Point mutations in a minibinder against a bacterial SsuA/THI5-like domain-containing protein

The binder covers a surface of exposed strands, loops and neighbouring helix residues on a bacterial SsuA/THI5-like domain-containing protein. It is a 76-residue minibinder, and both of its helices meet the target.

Target sequence: MRIAVPDLISPSYFPAIAAVELGLVREEGVDVELELLFPVTDAAEALRTGKIDFLAGAAHAPMHAFPEWSGVKLVAALSQHMYWFLVVRSDLNLGRGELGALRDLRIGAAPGPDLGLRVLLAEAGIDAEERGVHIGPVPAVAGAGTSFGVAAAKALEAGAIDGFWANGMGAELALRRGTGTLVLDARRGDGPAGASAYTFPALAVTDDTIERNPAAVTAVTRAIVRAQRLLREDPRRATEAATGLFPELETSMIAELVRRDAPFYDPVISEDSARALAGFGRRAGLIATIPDYDRIVTPRFRHLWR

Starting binder sequence: MSKKKKKKKKKRARQLIRNYKKQKEYYDAYLNAEIEKYKNSGGDNASTIALLESEKKGLLQIPEDAIAENEKLLKK

Predicted starting complex, target first:
Amino acid sequence: MRIAVPDLISPSYFPAIAAVELGLVREEGVDVELELLFPVTDAAEALRTGKIDFLAGAAHAPMHAFPEWSGVKLVAALSQHMYWFLVVRSDLNLGRGELGALRDLRIGAAPGPDLGLRVLLAEAGIDAEERGVHIGPVPAVAGAGTSFGVAAAKALEAGAIDGFWANGMGAELALRRGTGTLVLDARRGDGPAGASAYTFPALAVTDDTIERNPAAVTAVTRAIVRAQRLLREDPRRATEAATGLFPELETSMIAELVRRDAPFYDPVISEDSARALAGFGRRAGLIATIPDYDRIVTPRFRHLWR
Amino acid sequence: MSKKKKKKKKKRARQLIRNYKKQKEYYDAYLNAEIEKYKNSGGDNASTIALLESEKKGLLQIPEDAIAENEKLLKK
Repeated sequence: MRIAVPDLISPSYFPAIAAVELGLVREEGVDVELELLFPVTDAAEALRTGKIDFLAGAAHAPMHAFPEWSGVKLVAALSQHMYWFLVVRSDLNLGRGELGALRDLRIGAAPGPDLGLRVLLAEAGIDAEERGVHIGPVPAVAGAGTSFGVAAAKALEAGAIDGFWANGMGAELALRRGTGTLVLDARRGDGPAGASAYTFPALAVTDDTIERNPAAVTAVTRAIVRAQRLLREDPRRATEAATGLFPELETSMIAELVRRDAPFYDPVISEDSARALAGFGRRAGLIATIPDYDRIVTPRFRHLWR
Repeated sequence: MSKKKKKKKKKRARQLIRNYKKQKEYYDAYLNAEIEKYKNSGGDNASTIALLESEKKGLLQIPEDAIAENEKLLKK
């Protein structure tokens, strides 16, 4: 069986990566391969056609291939809440939540994650175009690195961009080096009301896979919940999971990032979280109608969250 | 390093090279489609197309660098 992630060198999807790399899925009786699959639209289509069995990515990603949320379920959160960070160059002297000062800036964001920033700024009353705020991929720079987050942090340091919207790996590098300051941690309350609930990292599976192989869905879900608990108890197990998968710098940072994320390692997808996710999907133009909770999150696997 | 550990690292490097080649193909197709949209729109989009070409080059560099790093592991 195959579990796809949109980013392999990732703190965001790490509970799923660790569940595979520490052998927890195999201990539950299922043999899986971890696969990098991008873009979010191709990953969602691969899930729909059965080319991958599970997608461990943004909870809204299935909206790209499952009209009206038909034929897919979320079975667990990998962690709670919005999980990307806005960092800007340090000489702007911007602090947490100071979105009103954003003007005439180039902000690096990957295709897919950039949608969260665009909706967030609009709901904060910020017209990015009017403010001269460009949001797009990072321009070419020497030594960009092997992941978007690290490439963005290096581009910031080189002066090729003025800020970025990326995962915690890129944010950590910029903060450690003093080249960037954190403007937005939506998970911890920055941004307009409700921004922390826009999306979250989650495990998605098709209705067809649930029907044909509910034992495998149970096994993978249990393995992820075990990974969350194991990483909360001992963040150093993150280094073991990343060794040989991540470059050396990122391997050296992952345990600290996991320690910081551990309070959010909770597999629960509440009715409120599912409603907020669907509302975000509608505001982002991904769906037209709000599906019921049971269409997003089947009751069949919720007992595995305990 | 033991023969078994070295063989495991090379197997993983080959898997990562395959995955990053797929990512590169996607980024190329995605941004080519965006650039083509502006070429076909009938407006004066030269500056937008130049920006997209620069962003395409930057986005492709990520999997290209990852492929190169893993190819070094195969040559050891």

All structures and effects on binding described here are computed predictions, not laboratory measurements.

The N19L mutation replaces an asparagine in binder helix 1 that rests against target L36. It is flagged for a large predicted loss of affinity and is set aside. The mutant cannot be placed reliably on the target, so its contacts are unknown. A polar amide may suit this strand because it can hydrogen-bond to exposed backbone, which a leucine side chain cannot.

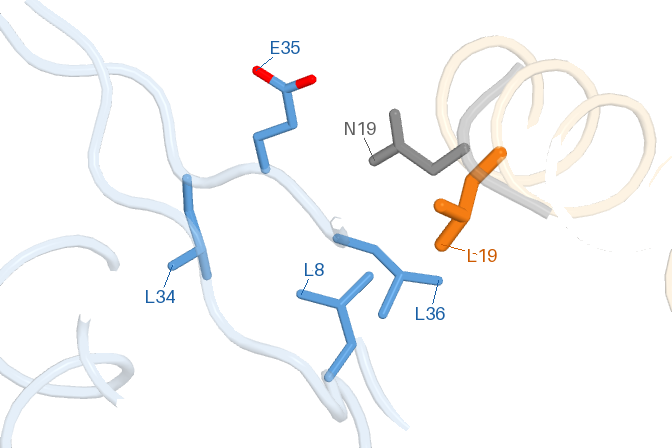
N19L is overlaid on the earlier pose, with the old side chain in gray, the new one in orange and target L8, L34, E35 and L36 in blue. The close-ups each come from a single predicted structure, whose polar contacts are dashed; a bond that most other predictions lack is treated as absent in the text.

In binder helix 2, L59I alters a leucine lying against target P111 and P137. Predicted recognition of the target is poorer in this mutant, and leucine stays. No dependable bound arrangement emerges. Isoleucine is as large as leucine but branches nearer the backbone, suggesting that shape and reach matter beside these prolines.

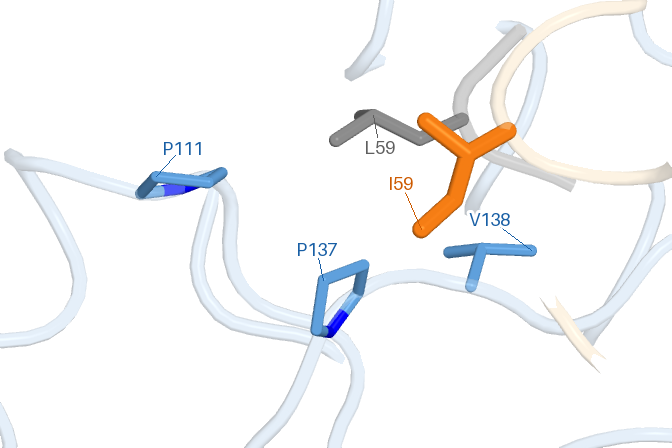
L59I is overlaid on the earlier pose beside target P111, P137 and V138.

L59G removes the same side chain from between target P111 and P137. Set against the best design so far, still the starting sequence, its computed binding is far inferior. Its placement is again uncertain. Glycine probably gives up the nonpolar contact and may also loosen the helix.

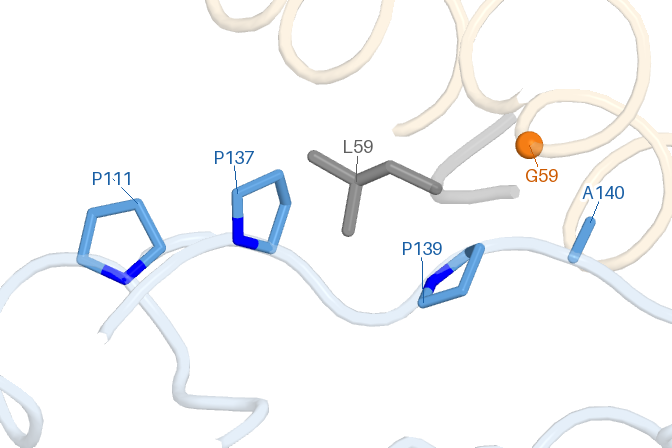
L59G is shown with target P111, P137, P139 and A140.

R12Y changes a helix 1 arginine that forms a salt bridge with target E21 and touches target L245. The prediction flags a large gain in affinity, making this the best design so far. The tyrosine hydrogen-bonds to E21 and lies against target E21, L34 and L245. Nearby, binder K8 gains a salt bridge with E21 and a hydrogen bond to the backbone of target A241, and binder K5 reaches target T243. Binder I62 loses contact with target S147. The ring plausibly suits the leucine patch, while its hydroxyl and K8 together satisfy the glutamate.

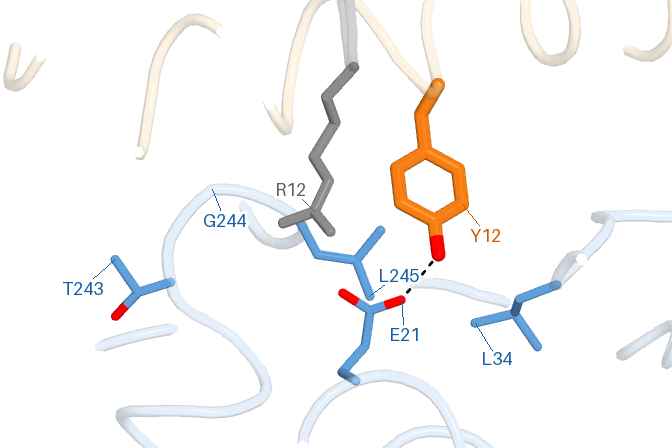
R12Y is shown with target E21, L34, T243, G244 and L245.

With R12Y carried forward, D65N neutralizes a helix 2 aspartate that only grazes target G145 and T146. Modelled recognition is better, and R12Y/D65N becomes the best design so far. The asparagine hydrogen-bonds to the backbone of G145, while binder L16 and Q61 pick up contacts with target L8 and A144, respectively. An amide can donate a hydrogen bond where a carboxylate cannot, which may explain the preference at this loop.

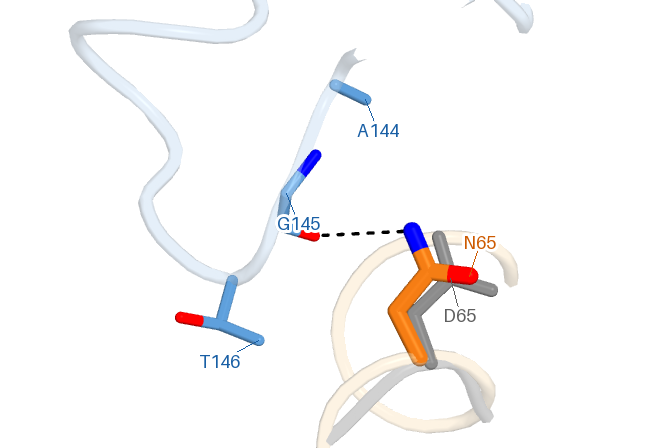
D65N is shown with target A144, G145 and T146.

E55T shortens a helix 2 glutamate that hydrogen-bonds to target H134 and lies along target H134, G136 and P137. Compared with R12Y/D65N, its predicted binding is inferior, so glutamate is kept. Threonine touches target P137 and P139 but no longer reaches H134 or G136. The lost hydrogen bond is a likely cost, as is threonine's weaker preference for helices.

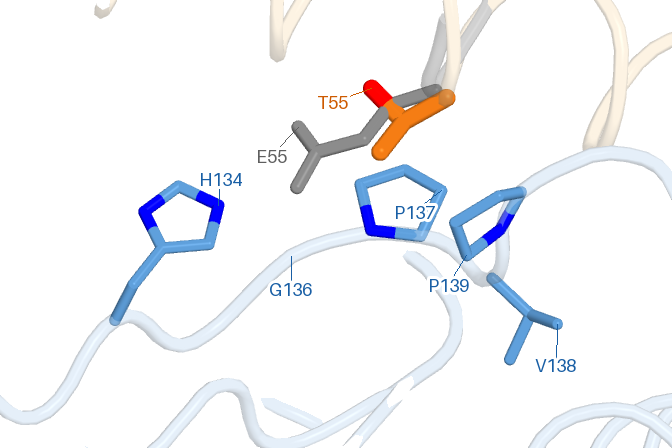
E55T is shown with target H134, G136, P137, V138 and P139.

Q23W puts a bulky aromatic group in place of a helix 1 glutamine that contacts target F38. It is flagged for a large computed drop in affinity and is not retained. Tryptophan keeps F38 and adds target F148, and binder Y27 gains target P39. However, binder K5 leaves target T243, and binder K8 loses its packing against target E21 and its hydrogen bond to target A241. The extra bulk may shift the helix at the expense of its N-terminal contacts.

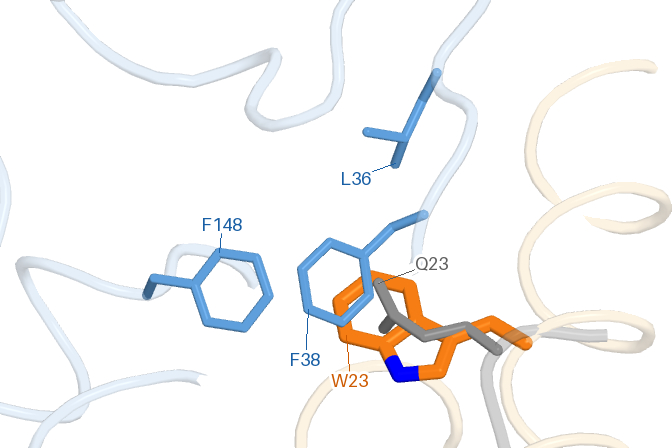
Q23W is shown with target L36, F38 and F148.

S47A changes a helix 2 serine that makes no consistent contact with the target. Predicted recognition remains about the same, and the mutation is not adopted. Alanine likewise finds no steady partner, which probably explains the tolerance. Binder Y30 loses contact with target P111 at no evident cost.

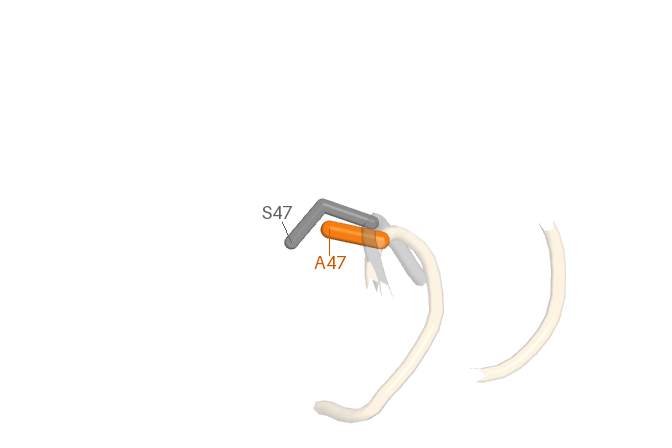
S47A is shown with no target residue close enough to be drawn.

S54D adds a negative charge where a helix 2 serine brushes target P139 and A140. Set against the best design so far, its modelled binding is essentially indistinguishable, and serine stays. The aspartate forms a salt bridge with target R106 and rests on P139. An exposed ion pair may simply repay the cost of drawing its charges out of water.

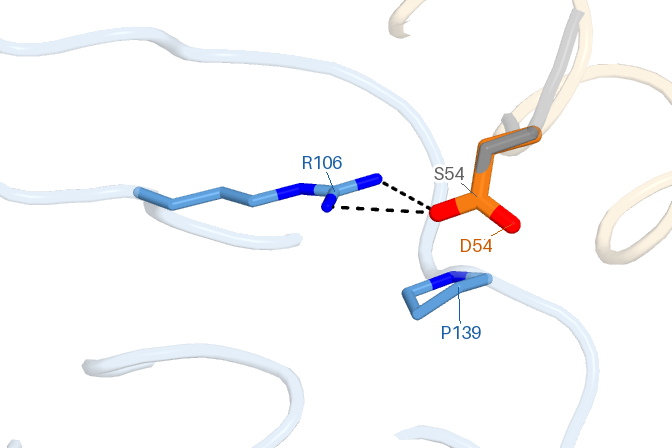
S54D is shown with target R106 and P139.

N65E replaces the binder asparagine that hydrogen-bonds to the backbone of target G145. The prediction flags a large loss of affinity, so asparagine remains. Glutamate loses that bond and only skims target A142, while binder Q61 parts from target A144. Both acidic residues tried here fare worse than asparagine, consistent with a loop that prefers a neutral hydrogen-bond donor.

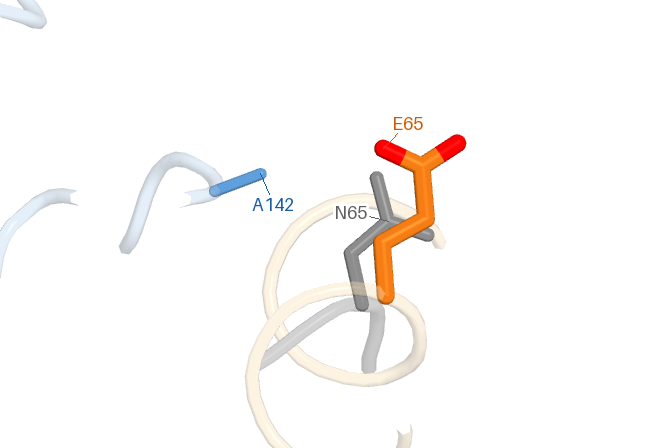
N65E is shown near target A142, with the earlier binder overlaid on the new pose.

G58W introduces a large side chain at a helix 2 glycine that lightly touches target V138, P139 and A140. Computed recognition is far poorer in this mutant, and it is dropped. No trustworthy complex is obtained. The helix probably passes too close to the target loop to leave room for tryptophan.

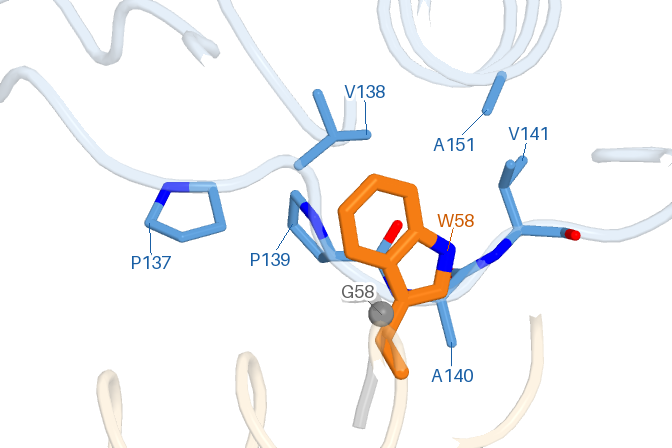
G58W is overlaid on the earlier pose beside target P137 through V141 and A151.

L59M exchanges the binder leucine on target P111 and P137 for a flexible, unbranched residue. Compared with the best design so far, its predicted binding is about equal, and leucine is kept. Methionine holds both prolines and also reaches target F148. Together with the isoleucine and glycine mutants, this suggests a need for nonpolar reach without branching next to the backbone.

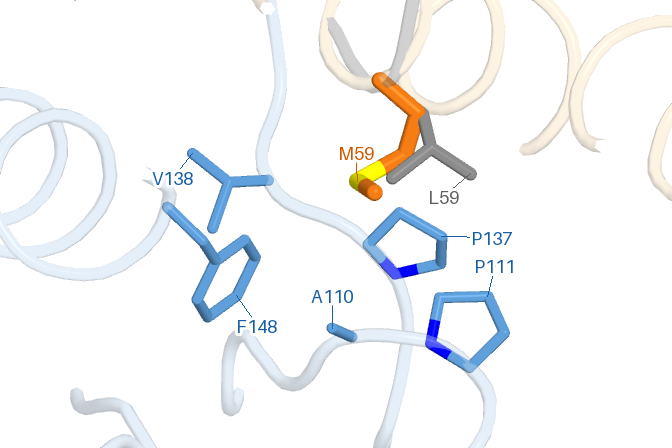
L59M is shown with target A110, P111, P137, V138 and F148.

I62M alters a helix 2 isoleucine nestled against target T146, F148 and A151. It is flagged for a large expected loss of affinity and is set aside. Methionine keeps these partners and adds target S147, yet binder L16, N19 and Y26 lose their packing against target L8, L36 and F38, respectively. The longer side chain may prop helix 1 away from the surface.

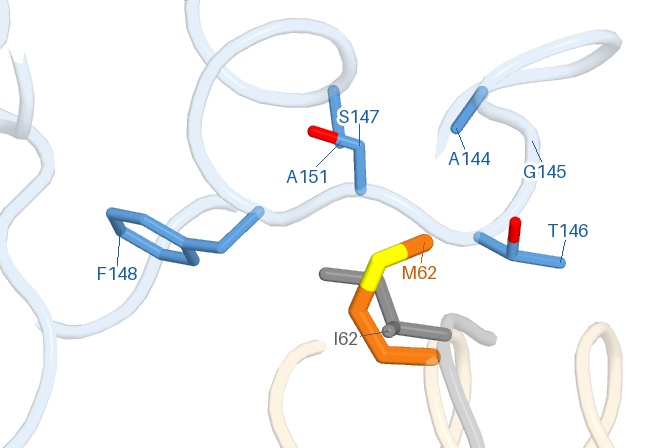
I62M is shown with target A144 through F148 and A151.

A66L enlarges a helix 2 alanine that sits against target T146. Predicted recognition is far poorer, and alanine stays. The mutant has no reliable bound position, so contacts cannot explain the result, although crowding against the loop is plausible.

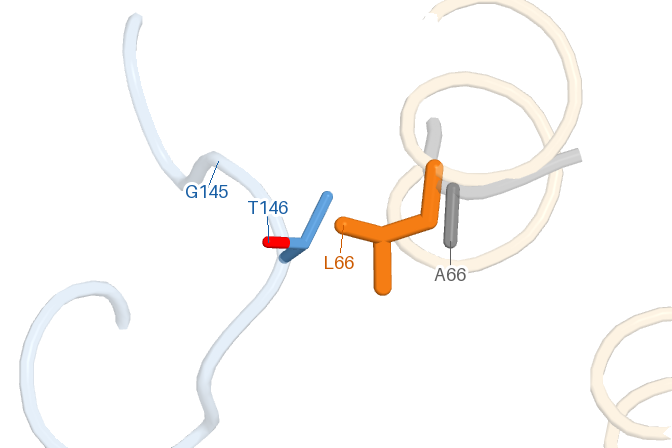
A66L is overlaid on the earlier pose beside target G145 and T146.

The best design overall is R12Y/D65N. Its interface is modelled with confidence, and it is predicted to bind far better than the starting design.

Final binder sequence: MSKKKKKKKKKYARQLIRNYKKQKEYYDAYLNAEIEKYKNSGGDNASTIALLESEKKGLLQIPENAIAENEKLLKK

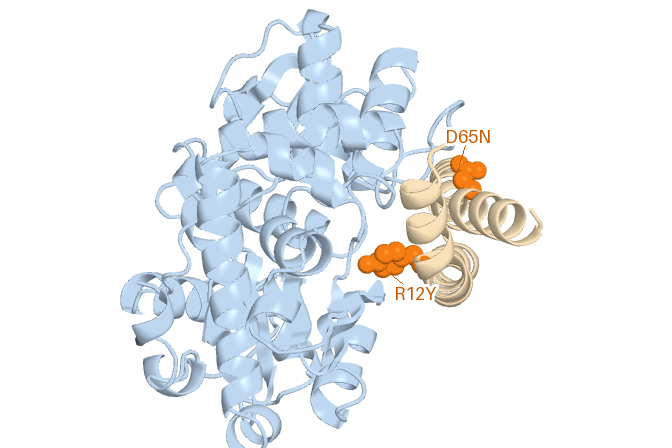
The final complex is shown with the target in pale blue, the binder in pale orange and the R12Y/D65N side chains as orange spheres.

On binder helix 1, the predictions favor tyrosine at position 12, offering a ring to target L34 and L245 and a hydroxyl to target E21, which also pairs with binder K8. They favor asparagine over leucine at 19, which in the final model hydrogen-bonds to the backbone of target L36, and glutamine over tryptophan at 23, beside target F38.

On binder helix 2, they favor glutamate at 55 to reach target H134, leucine or methionine at 59 against target P111 and P137, isoleucine at 62 against target F148, and a neutral amide at 65 for the backbone of target G145. The changes to avoid are bulk at binder positions 23, 58 and 66, threonine at 55, isoleucine or glycine at 59, methionine at 62 and negative charge at 65. An added contact does not by itself improve predicted binding, especially when others are lost elsewhere.